Engineer: How does a small protein hold on to a site that combines exposed strand backbone, which needs hydrogen bond partners, with loops bearing leucine, proline and tyrosine? The target is an ATP/GTP-binding protein from Streptosporangiaceae, and the design is a 64-residue minibinder.

Target sequence: MLLQQALGQVKPPAPRIATAPPRGKDGLVGLPHFFWAQRGQWRTINKRATSGPVWAEVTATPTTMVIRPGAGQATLTCKGPGTPYDPSVADQRDTCTYLFTRSSAGLPGAHYKVTVSVVWTAAWTGSDGAGGPLAPMTTSTTFPLRIAEGQALIQRSS

Starting binder: GEPVDLPISLLEAIKEQARRLADQPWEFTHRDGDIEYRVRKLSDTRQFIIPSEGEPILFIIRNN

Analyst: In the starting model, binder strand 4 and the N-terminal loop both make backbone hydrogen bonds with the target stretch from E149 to Q155. Binder helix 1 lies against target residues including P21, L31 and Y85. All structures and binding effects here are computed, so they are plausible estimates rather than measurements. Each variant is compared with the reference, the best design so far.

Engineer: What happens with E to Q at position 12 and K to Q at position 15, both in helix 1?

Analyst: Predicted affinity is higher, and this variant becomes the reference. Binder E12 has no steady contact, whereas Q12 rests on target L31. Binder Q15 keeps the contact with target L31 and adds P21, giving up L28 and a hydrogen bond to the V29 backbone. Elsewhere, binder L11 gains target L31, binder E16 loses its hydrogen bond to target Y85, and binder R19 leaves target A20 and P21. Neutral amides may suit this nonpolar patch better than charges, but neither replacement can be credited alone.

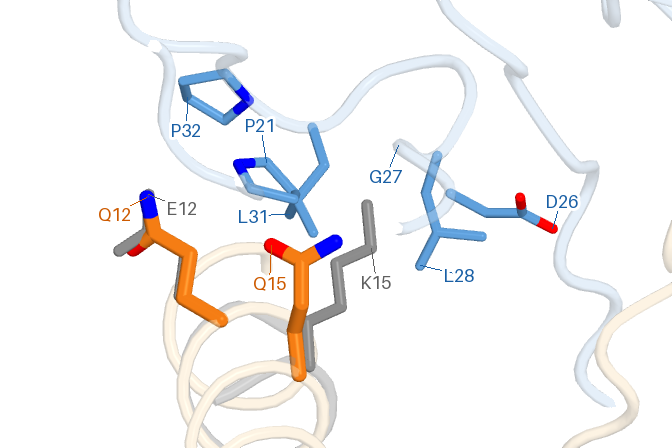
E to Q at position 12 and K to Q at position 15, with the old binder laid onto the new pose: old side chains gray, new ones orange, and target residues including P21, L28 and L31 blue. Each close-up shows one of several predicted models, with close polar atoms joined by dashes; a bond that most other predictions lack is treated as absent in the text.

Engineer: And L to W at position 58, in strand 4?

Analyst: That is predicted to destabilize the complex greatly. Either residue pairs with the backbone of target L153 and lies against Q155, while binder F48 and N63 even gain contacts with target Q155 and A148, respectively. The indole may be too bulky, but the contacts do not explain the loss.

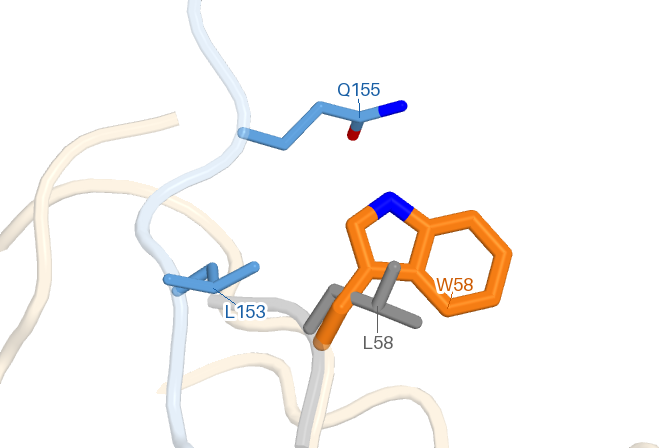
L to W at position 58, with target L153 and Q155.

Engineer: What about L to I at position 6, in the N-terminal loop, with I to V at position 61, in strand 4?

Analyst: The pair comes out behind in the prediction. Position 6 stays on target A152. Binder V61 settles against target L28, which I61 only grazes, and binder F48 gains target Q155. These contacts offer no clear cause, and either replacement could be responsible.

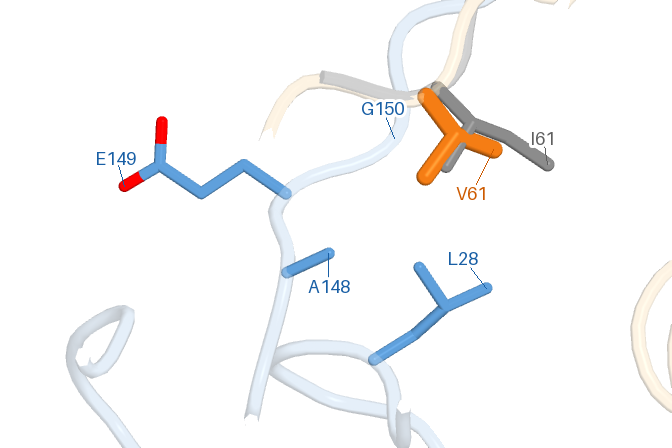
I to V at position 61, with target L28, A148, E149 and G150.

Engineer: How does I to H at position 57 fare?

Analyst: Predicted affinity is much lower. Binder I57, in strand 4, covers target A152, while the histidine variant cannot be placed reliably. A polar ring is probably a poor partner for the alanine methyl group.

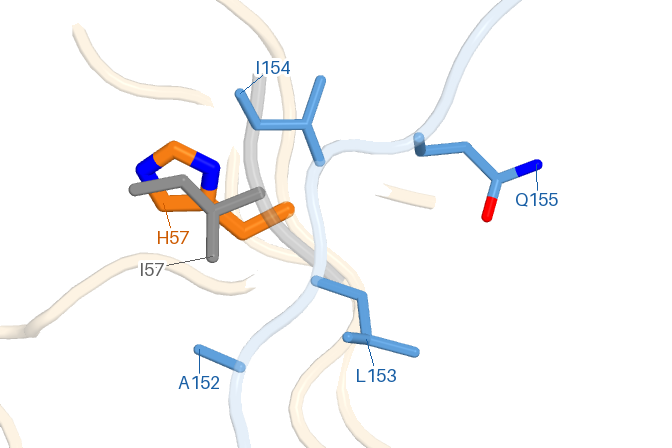
I to H at position 57, with target residues A152 to Q155.

Engineer: Back in helix 1, what does I to V at position 8 do?

Analyst: It is predicted to be neutral, so I8 stays. The isoleucine brushes target L31 and P32, and valine sits more firmly against L31. Either branched hydrocarbon seems adequate beside this leucine.

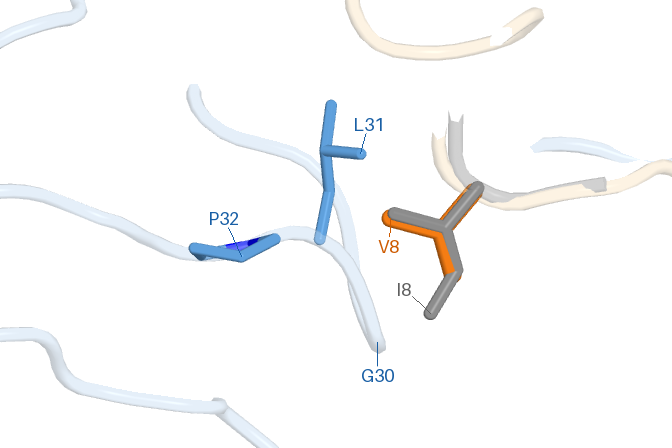
I to V at position 8, with target G30, L31 and P32.

Engineer: And P to A at position 56, in the loop before strand 4?

Analyst: It falls far behind in the prediction. Binder P56 makes a backbone hydrogen bond with target Q155, and the alanine variant has no dependable bound arrangement. Alanine has the same backbone carbonyl, so proline's contribution may be to restrict the loop's shape.

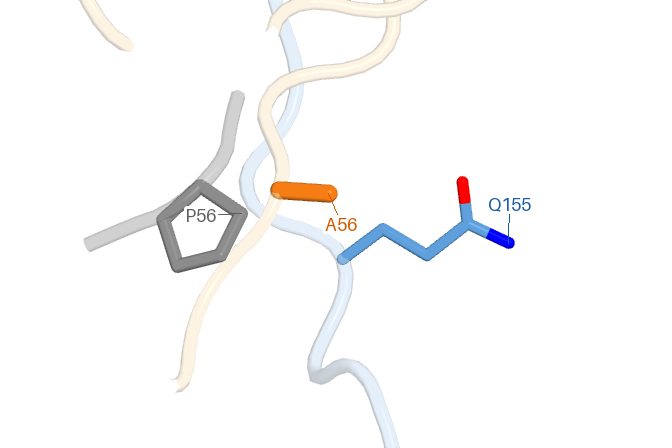
P to A at position 56, with target Q155.

Engineer: What follows from Q to D at position 15 together with E to R at position 55?

Analyst: The combination is predicted to be deleterious. Binder D15 keeps target L31 but loses P21. In the loop, binder R55 retains the contact with target I154 and adds a hydrogen bond to the Q155 backbone. Binder I61 gains target L28, while binder L11 loses target L31. A carboxylate beside nonpolar residues may be costly, though its effect cannot be separated from the charge reversal at position 55.

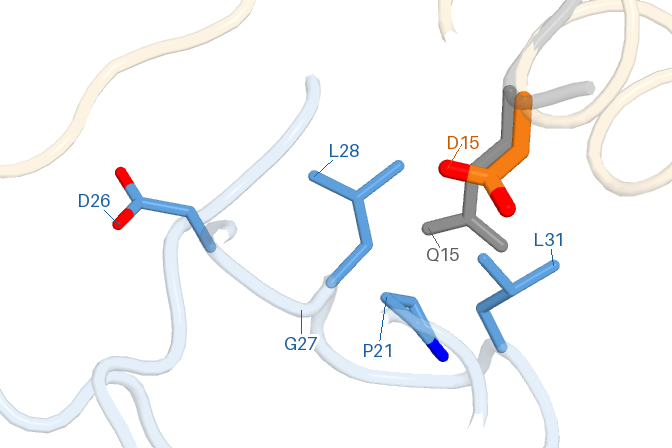
Q to D at position 15, with target P21, D26, L28 and L31.

Engineer: What about E to D at position 16, in helix 1?

Analyst: This is predicted to stabilize the complex, and it joins Q12 and Q15 in the reference. Binder E16 rests on target P87, whereas D16 lies against target Y85 and hydrogen bonds to it. The charge is unchanged, so the shorter chain probably positions its carboxylate better for the tyrosine.

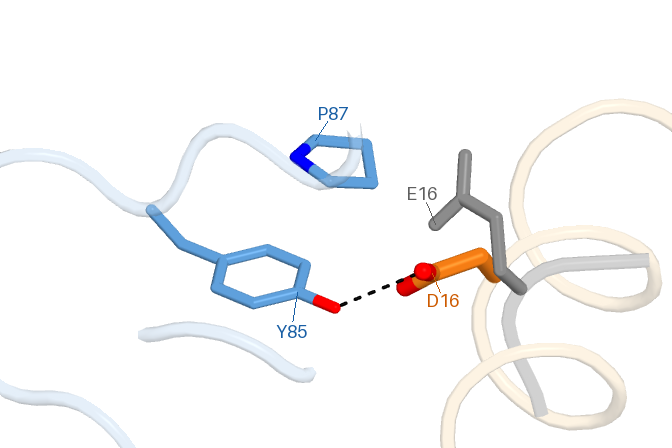
E to D at position 16, with target Y85 and P87.

Engineer: How does P to W at position 56 compare?

Analyst: Predicted affinity is far lower. The proline's backbone bond to target Q155 gives way to a complex too uncertain to interpret. With both a small and a large replacement faring badly, proline's constraint on the backbone looks more important than size.

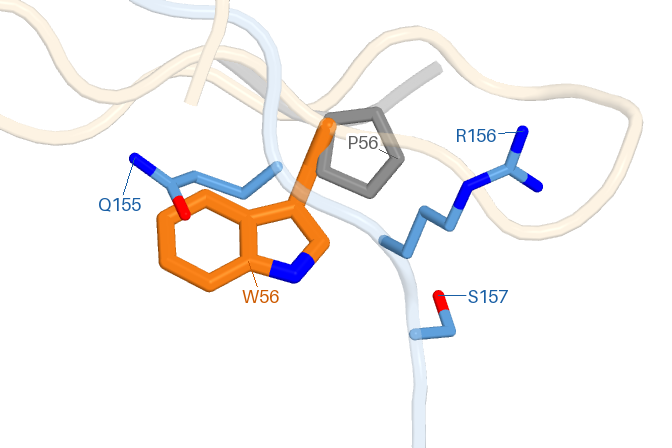
P to W at position 56, with target Q155, R156 and S157.

Engineer: And R to Y at position 62, in strand 4?

Analyst: The prediction is about level, and R62 stays. Both residues pair with the backbone of target E149. Tyrosine leans on target Q151 where arginine hydrogen bonds to it, apparently an even trade.

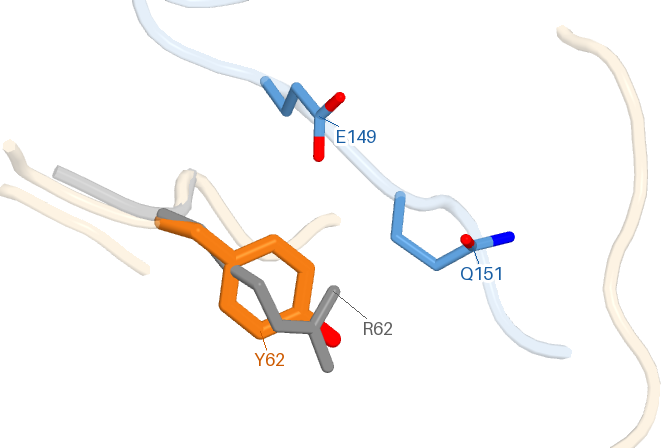
R to Y at position 62, with target E149 and Q151.

Engineer: What does R to T at position 19, in helix 1, do?

Analyst: It comes out ahead in the prediction and is carried into the reference. Both side chains touch target P22, and binder Q12 loses target L31, so the contacts do not account for the gain. Possibly a compact, neutral residue is easier to accommodate beside proline than a long, charged one.

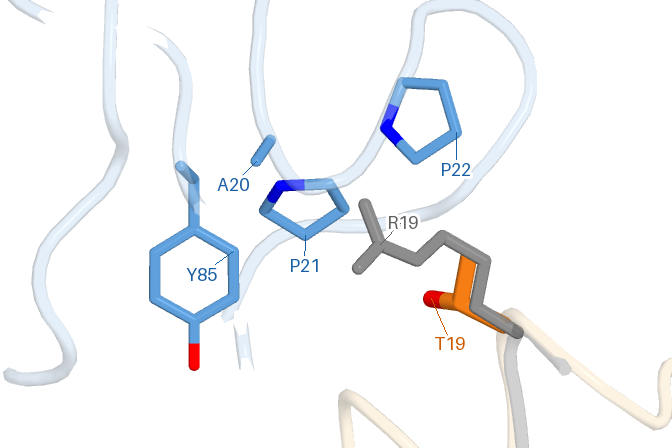
R to T at position 19, with target A20, P21, P22 and Y85.

Engineer: What about A to S at position 22, in the loop after that helix?

Analyst: Predicted affinity is essentially unchanged, so the binder keeps A22. Alanine only skims target K25, while the serine hydrogen bonds to it. Such a bond may do little more than replace bonds to water.

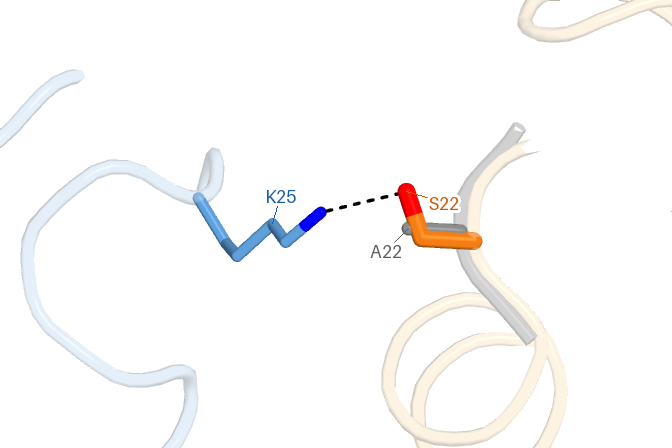
A to S at position 22, with target K25.

Engineer: And R to K at position 62?

Analyst: It is predicted to be neutral and is not adopted. Lysine preserves the positive charge, the backbone pairing with target E149 and the hydrogen bond to Q151. It also lies closer against that glutamine, without evident benefit.

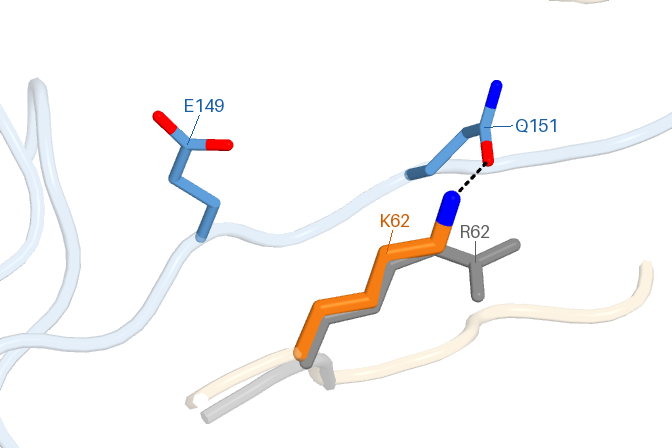
R to K at position 62, with target E149 and Q151.

Engineer: How does L to W at position 6 fare?

Analyst: It is predicted to be strongly deleterious. Binder L6 sits against target A152, but the tryptophan variant has no trustworthy placement. Binder V4, I57 and F59 also gather around that alanine, so there may be no room for an indole.

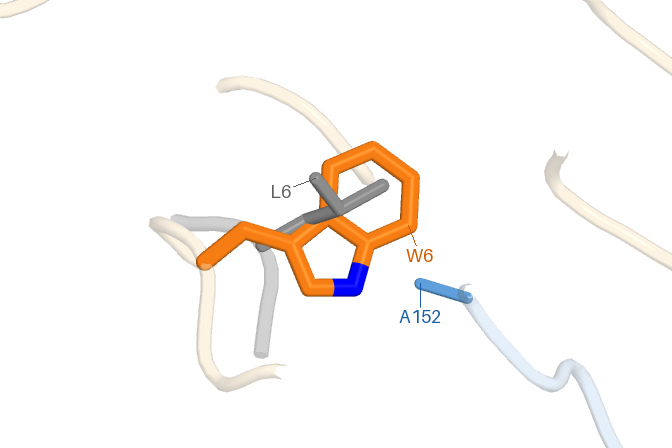
L to W at position 6, with target A152.

Engineer: What happens with Q to V at position 15?

Analyst: It roughly ties in the prediction, and Q15 remains. Valine keeps target P21 and L31 and adds L28. Binder Q12 regains target L31 as binder L11 loses it, and binder D16 loses target P87. The patch seems to accept an uncharged residue whether polar or hydrophobic.

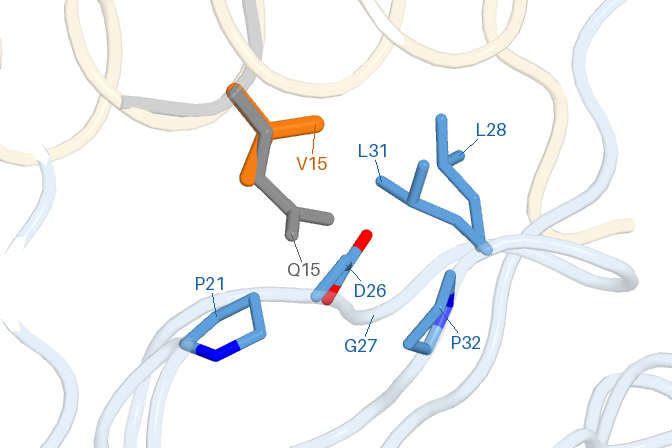
Q to V at position 15, with target P21, L28 and L31.

Engineer: And R to A at position 62?

Analyst: Predicted affinity holds about steady, leaving the reference as it is. Alanine gives up the hydrogen bond to target Q151 but keeps the backbone bond to E149. Together with tyrosine and lysine, it suggests that this position contributes mainly through its backbone.

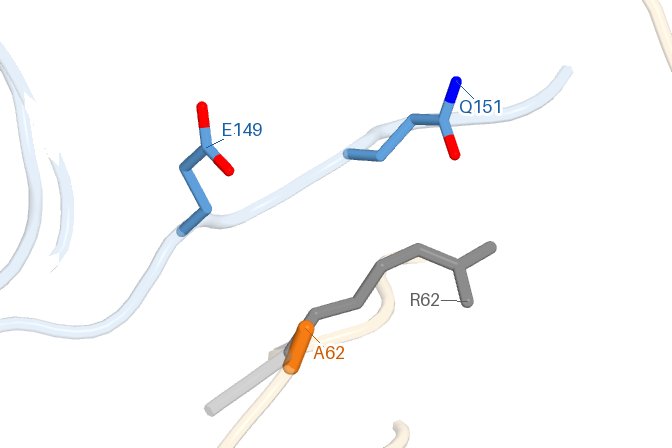
R to A at position 62, with target E149 and Q151.

Engineer: What about D to M at position 16?

Analyst: That is predicted to destabilize the complex, so D16 stays. Methionine still touches target Y85, but loses the hydrogen bond to it and the contact with P87. This supports the inference that a short, polar partner suits the tyrosine better than a long, flexible one.

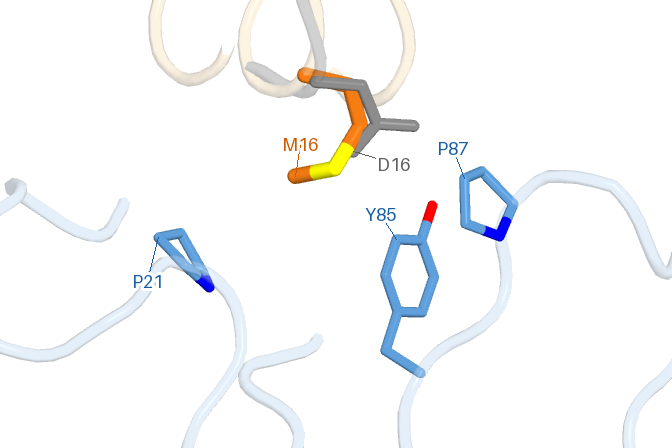
D to M at position 16, with target P21, Y85 and P87.

Engineer: Which design is best overall?

Analyst: The one combining E to Q at position 12, K to Q at position 15, E to D at position 16 and R to T at position 19. It comes out far ahead of the start in the prediction, with a confidently modelled interface.

Final binder: GEPVDLPISLLQAIQDQATRLADQPWEFTHRDGDIEYRVRKLSDTRQFIIPSEGEPILFIIRNN

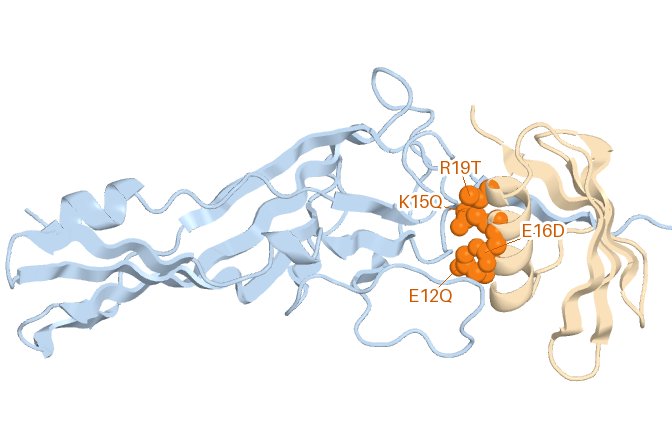
The whole final complex, with the target pale blue, the binder pale orange and side chains that differ from the start as orange spheres.

Engineer: So what does this target want from a binder?

Analyst: The predictions favor backbone pairing along target E149 to Q155, supplied by binder E2, V4, P56, L58, I60 and R62. Around target A152 they favor the hydrophobic group of binder V4, L6, I57 and F59, with proline at position 56 leading into the strand. Position 62 is permissive, accepting arginine, lysine, tyrosine or alanine.

On helix 1, they favor uncharged residues facing target P21, P22 and L31: aliphatic side chains at positions 8 and 11, glutamine or valine at 15, and threonine over arginine at 19. Binder Q12 is retained, though its own contribution is unresolved. At position 16, aspartate is the preferred partner for target Y85, ahead of glutamate and methionine.

The predictions argue most strongly against tryptophan at position 6 or 58, histidine at 57, and giving up proline at 56. A charge at position 15 also looks unfavorable, although that evidence comes only from paired replacements.